The site on this target, a bacterial VOC family protein, posed a problem of mixed chemistry. Its largely helical surface set small nonpolar side chains among amides and charged groups, so an antibody Fv had to cover the greasy patches without stranding the polar ones.

Target sequence: MHPSIDQQITFFYTQDGPKTWAFYEQVLELPLVLDQGGCRIYRVAGDAYVGFCERAGPRPTEGALFTIVTDEVDAWAENLKTLNVELTQQPQHNAEYKIYHFFAKDPNGYLIEFQKFDDPEWNRHT

Starting Fv: VH: EVQLVESGAEVKKPGASVKVSCKASGYTFTSHGMHWVRQAPGQRLEWMGWIGPLSGRTKYSQKFQDRVTITRDTSASTAYMELSSLRSEDTAIYYCARLNLFSVTTSDSSSDAVKAYWGQGTLVTVSS VL: QSALTQPASVSGSPGQSITISCTGTSSDIGRYNFVSWFQQHPGKAPKLMLYDVSKRPSGVSSRFSGSKSGNTASLTISGLQAEDEADYYCSSYDSDLKIVFGGGTKLTVL

The predicted pose of the binder on its target:
């Protein structure tokens, strides 16, 4: 038996906390659950959380992908486009991974994926 | 063309409530939030609150949070602001506004789009 | 929720430059670069002149410029014209991402 895991949070660093926090709170409208002054933590869904913390100096944005799973992929894409959020990929199917998805960028350049699974193996767990 | 059309002027007695409507057209209503701002005669602009376009969550000014309720009807593309327990000092013009007051992209490309749209204003007069 | 401080009035002659200040705190103007400026003529709804401290929306003359230092934002109008006579309001977001307006400045063109 391994020790228990109660929750998980993914943290990202930003050089511009105010702009990042405004994006997640007002554009994505994620609930703010904890403000630590230099960090803010948002609830994404259920017990899934993401946080953004201020750090000085440049940060690489490559190699990390923040994925939001939703049935409303097209609705998210249209809302974000109307708000001038940059989409680096339009909604499309990927048959290899059995998903329907698009990519957007946050104010830091982090990729955010909005995705629906078409794979029965995933849907069995939800 | 984006338009915000508010309901007509109202005269109310102290202690009553008023509900101002704001009909939006020319854009996808659920893509932008709605702010409410008032201005008493000869006075400054006062922010009253905001309703989020996706969640329908509200934020209220501390001054008004006990008396203001902001709602919306997405099927009618209409936002509402209700102010209760009216006093004479609530006599003002009430505006709805769609405001996009900060950039959301990493790119430096400027938008040629208009960033703010205001209703024509609704005069609410509170008198005994 | 605190109000932003503006001078009650400023005046200038046609062709001159004038500057209107907007002072907040370290939790609004000093924290965020979300300063906006609105122009309001009598009987009209406000018009957005600047956002993000210094960015002009489409259709706003380059005679309008903005800057910020510490807790104070500034609107500068160069080449003053008679139609610039109006009330000017600054705004910012506070730490709860609520909008706070300044008290307004009446600009008179003499």

Residues were numbered sequentially along each chain, and those labelled heavy or light belong to the antibody. Every structure and binding outcome described here came from computational prediction, not from measurement.

In the starting model, the heavy chain's second loop gathered around target Glu29, its first loop lay against target Asn79, Thr82 and Leu83, and its third reached target Ala22, Val85 and Pro107. The light chain covered the target helix around Pro18 and paired with target Glu54. This design was the first reference, and each edit was made on the reference of the moment.

## Round 1: heavy L54N

According to the model, heavy L54N likely diminished binding. Heavy Leu54, in CDR-H2, had rested against target Glu29, Trp76 and Asn79, with a backbone hydrogen bond to Glu29. With asparagine, the Fv had no reliable placement. A polar amide was probably a poor substitute for hydrocarbon beside the tryptophan ring.

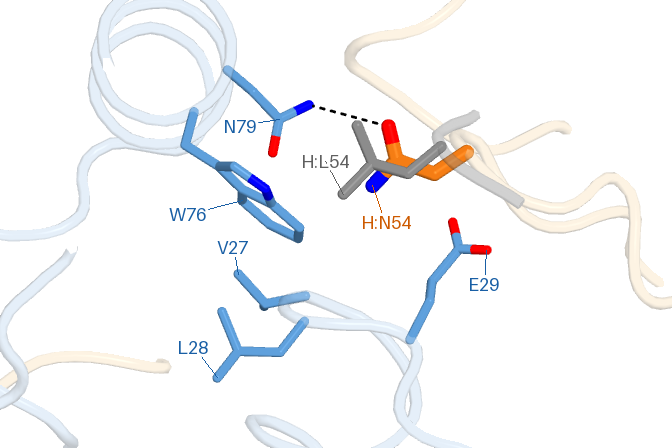
Heavy L54N near target Glu29, Trp76 and Asn79, with the old side chain gray, the new one orange and target residues blue. Throughout, dashed lines are the polar contacts of just the one model drawn; the text follows the consensus of the predictions, so the two can differ.

## Round 2: heavy K59N

Heavy K59N left the Fv about as good a predicted binder. Heavy Lys59, in CDR-H2, had only grazed target Glu25 and Gln26, and asparagine made no lasting contact. Heavy Leu54 also slipped off target Asn79, and light Arg31 off target Trp21, at no evident cost. The lysine stayed.

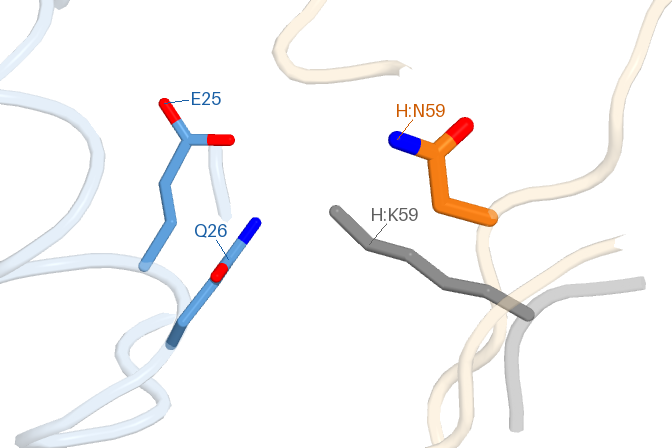
Heavy K59N beside target Glu25 and Gln26.

## Round 3: heavy S103K

Relative to the reference, heavy S103K made the Fv a far poorer binder in the model. Heavy Ser103, in CDR-H3, had just brushed target Lys19, and the variant yielded no trustworthy pose. A long cationic side chain beside another lysine may have brought both crowding and repulsion.

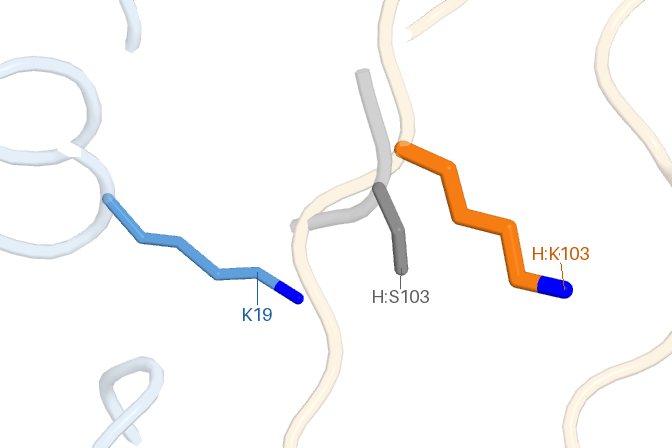
Heavy S103K beside target Lys19.

## Round 4: light Y32H

The prediction was that light Y32H greatly enhanced binding. Light Tyr32, in CDR-L1, had lain against target Pro18, and histidine did the same, while light Arg31 lost its contact with target Trp21. The smaller ring may have fitted more comfortably, but the contacts did not explain so large a gain. This variant became the reference.

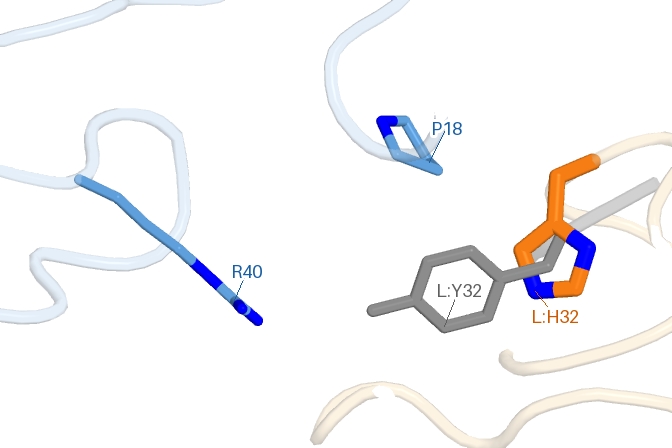
Light Y32H with target Pro18 and Arg40.

## Round 5: heavy R57Y

Heavy R57Y left a weaker predicted binder. Heavy Arg57, in CDR-H2, had hydrogen-bonded to the backbone of target Glu29 and leaned on target Pro31. Tyrosine only skimmed Glu29, and heavy Ser55 stopped packing against that residue too. Arginine's flexible reach and hydrogen-bond donors seemed better suited to this acidic loop than a rigid ring.

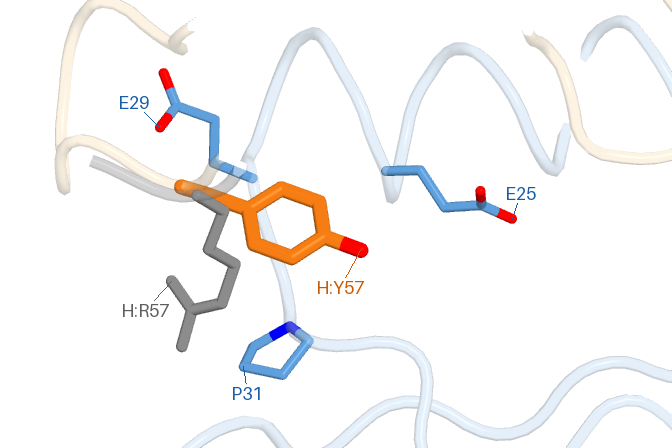
Heavy R57Y with target Glu25, Glu29 and Pro31.

## Round 6: light R31E

Against the reference, light R31E was computed to make a much poorer binder. Light Arg31, in CDR-L1, had packed against target Pro18 and formed a salt bridge with target Glu54. The glutamate variant found no dependable pose. Reversing the charge removed the bridge's positive partner and presumably set acid against acid.

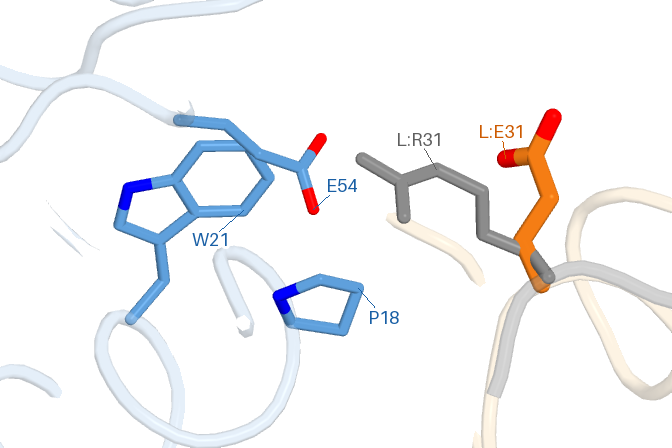
Light R31E with target Pro18, Trp21 and Glu54.

## Round 7: heavy L54F

By the model's account, heavy L54F likely reduced binding. In the current reference, heavy Leu54 rested only on target Trp76. Phenylalanine kept that contact and added packing and a backbone hydrogen bond with target Glu29, while heavy Val104 reached target Phe23. These added contacts did not account for the decline. With asparagine also disfavored, the position may have needed leucine's shape as well as its nonpolar character.

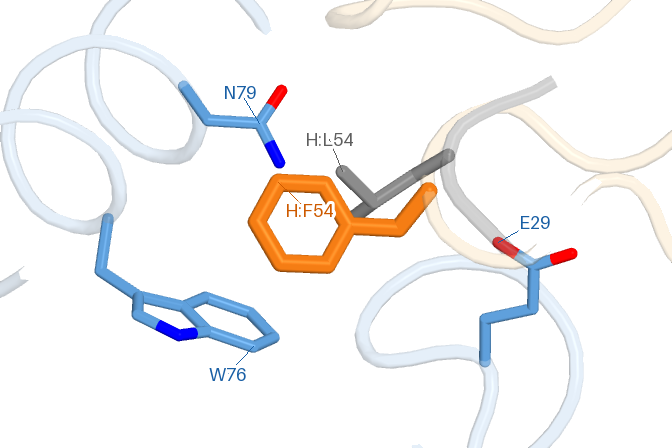
Heavy L54F with target Glu29, Trp76 and Asn79.

## Round 8: heavy G33L

Heavy G33L yielded a stronger predicted binder. Heavy Gly33, in CDR-H1, had made no consistent contact, whereas leucine settled against target Gln26 and Glu29. Packing also appeared between heavy Ser31 and target Asn79, heavy Phe102 and target Val27, and heavy Val104 and target Phe23, although heavy Thr105 lost a backbone hydrogen bond to target Lys19.

Leucine probably filled a gap, since even glutamine and glutamate offer methylene groups to a nonpolar neighbor. The new reference carried both heavy Leu33 and light His32.

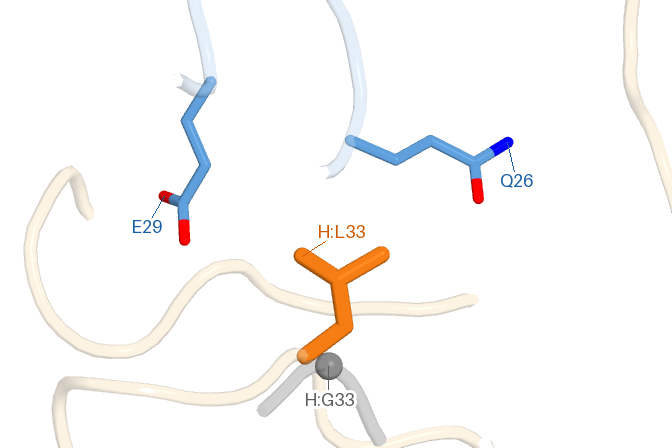
Heavy G33L with target Gln26 and Glu29.

## Round 9: heavy V114G

Compared with the reference, heavy V114G made the Fv a far worse binder in the prediction. Heavy Val114, in CDR-H3, had no persistent contact with the target, yet glycine left the complex without a credible pose. Direct contacts offered no explanation. The valine may have supported the long loop, which glycine would make more flexible.

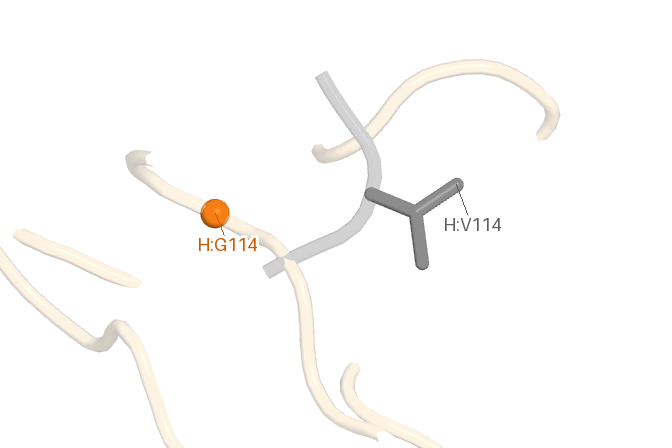
Heavy V114G, with the variant laid onto the earlier design's pose and no target residue close enough to draw.

## Round 10: light R31I

The model indicated that light R31I likely weakened binding severely. Arginine's packing on target Pro18 and salt bridge with target Glu54 gave way to a glancing contact between isoleucine and target Gln26. Heavy Arg57 also lost its hydrogen bond to target Glu29. Heavy Thr105 regained its bond to target Lys19, and light Asp96 moved away from the like charge of target Asp35, but neither compensated. Since a neutral replacement suffered as well as an acidic one, arginine's reach and positive charge probably mattered in themselves.

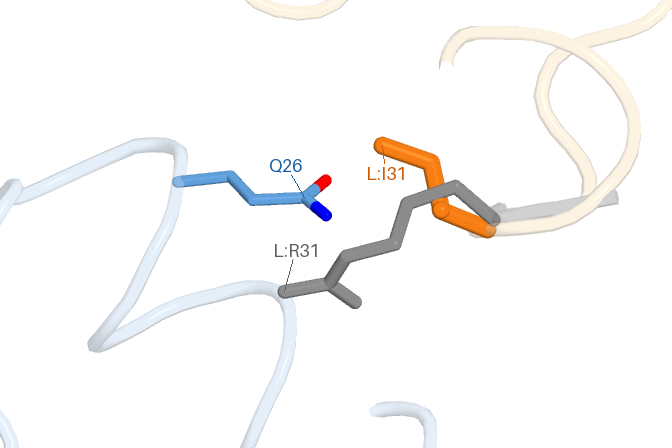
Light R31I with target Gln26, the old binder laid onto the new pose.

## Round 11: heavy A113I

Heavy A113I left the Fv a much weaker binder, as modelled. Heavy Ala113, in CDR-H3, had made only fleeting contact with target Asn84, and the isoleucine variant could not be placed with confidence. Its branched bulk may have crowded the target or distorted the loop.

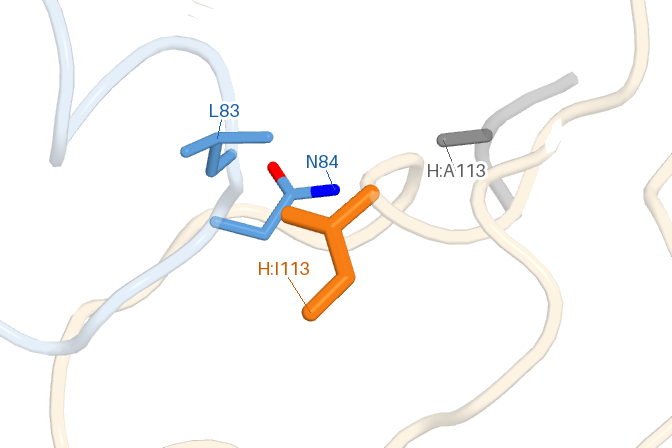
Heavy A113I near target Leu83 and Asn84, the variant laid onto the earlier design's pose.

## Round 12: heavy F102E

Next to the reference, heavy F102E made a far poorer predicted binder. Heavy Phe102, in CDR-H3, had nestled against target Ala22, Gln26 and Val27. The variant adopted a different pose, with glutamate against target Leu83 and its backbone hydrogen-bonded to target Asn84. Burying a carboxylate on the original, largely nonpolar patch would be costly, which plausibly drove the move.

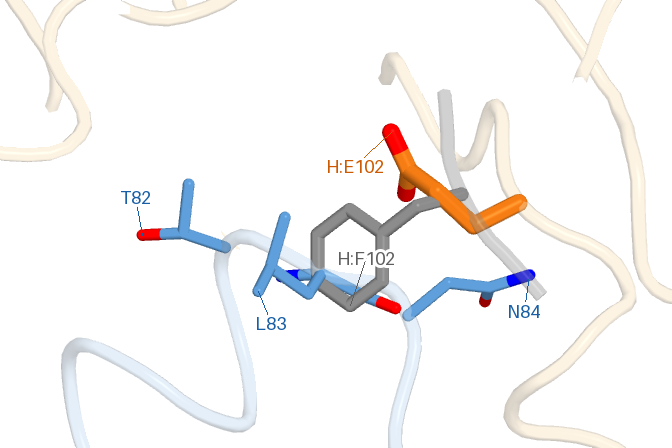
Heavy F102E with target Thr82, Leu83 and Asn84, the old binder laid onto the new pose.

## Round 13: heavy L33S

From the model's prediction, heavy L33S likely diminished binding sharply. Leucine's packing against target Gln26 and Glu29 vanished, and serine held no contact of its own. Heavy Trp50 met Gln26 and heavy Thr105 bonded to target Lys19, but heavy Phe102 lost target Val27. Like glycine, serine seemed too small to fill the space.

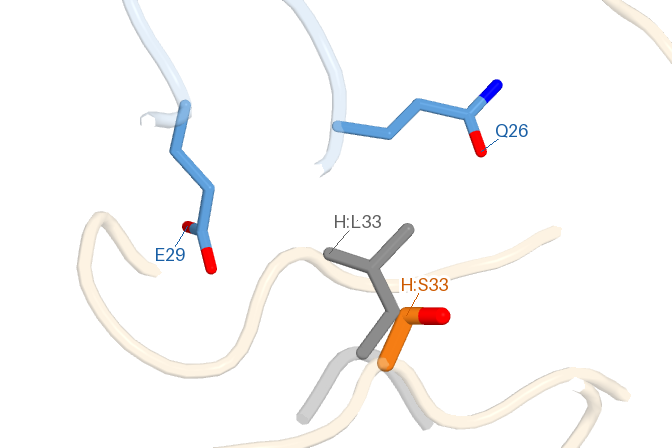
Heavy L33S with target Gln26 and Glu29.

## Round 14: heavy L33V

Heavy L33V left a weaker binder by computation, though the drop was smaller than with serine. Valine kept leucine's contact with target Gln26 but fell short of Glu29. Heavy Arg57 lost its hydrogen bond to Glu29, and heavy Phe102 again lost target Val27. Nonpolar character apparently helped, but leucine's extra length was needed to span the gap.

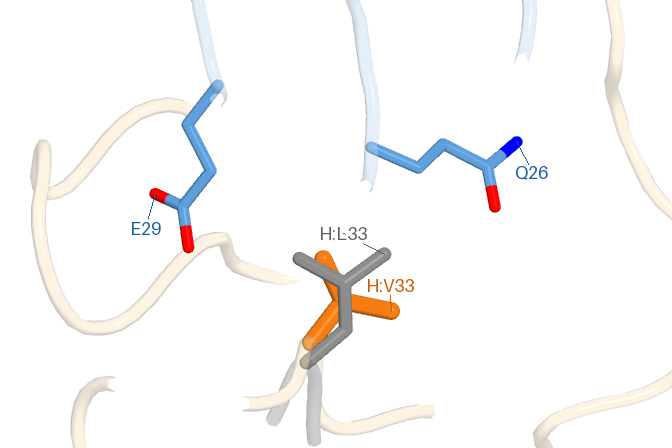
Heavy L33V with target Gln26 and Glu29.

## The final design and what the target favored

The best design was the round 8 reference, carrying light Y32H and heavy G33L. It had a confidently modelled interface and was predicted to bind far better than the start.

Final Fv: VH: EVQLVESGAEVKKPGASVKVSCKASGYTFTSHLMHWVRQAPGQRLEWMGWIGPLSGRTKYSQKFQDRVTITRDTSASTAYMELSSLRSEDTAIYYCARLNLFSVTTSDSSSDAVKAYWGQGTLVTVSS VL: QSALTQPASVSGSPGQSITISCTGTSSDIGRHNFVSWFQQHPGKAPKLMLYDVSKRPSGVSSRFSGSKSGNTASLTISGLQAEDEADYYCSSYDSDLKIVFGGGTKLTVL

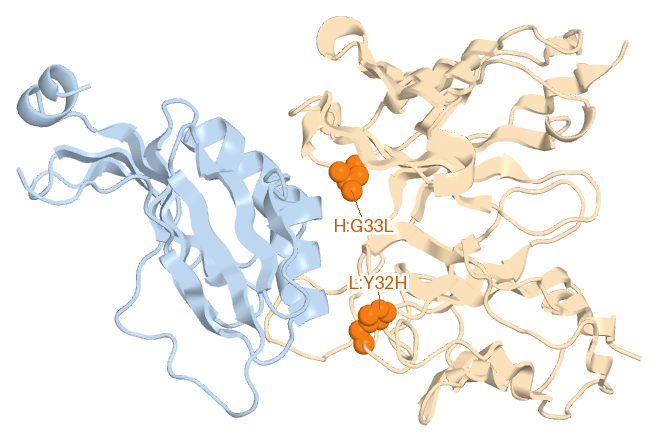
The whole final complex, with the target pale blue, the binder pale orange and side chains that differ from the start as orange spheres.

The predictions favored well-fitted nonpolar packing along the target helix: leucine at heavy 33 across target Gln26 and Glu29, and phenylalanine at heavy 102 over target Ala22, Gln26 and Val27. Around that patch they favored arginine at light 31 for target Glu54 and at heavy 57 for the backbone of target Glu29. Histidine was preferred to tyrosine at light 32, against target Pro18, and leucine to asparagine or phenylalanine at heavy 54. Heavy 59 tolerated asparagine when tested, although its lysine paired with target Glu25 in the final model.

They disfavored shorter side chains at heavy 33, acids at heavy 102 or light 31, and exchanging either arginine for the neutral residues tried. They also argued against lysine at heavy 103, isoleucine at heavy 113 and glycine at heavy 114, all CDR-H3 positions that proved sensitive despite having little or no contact with the target.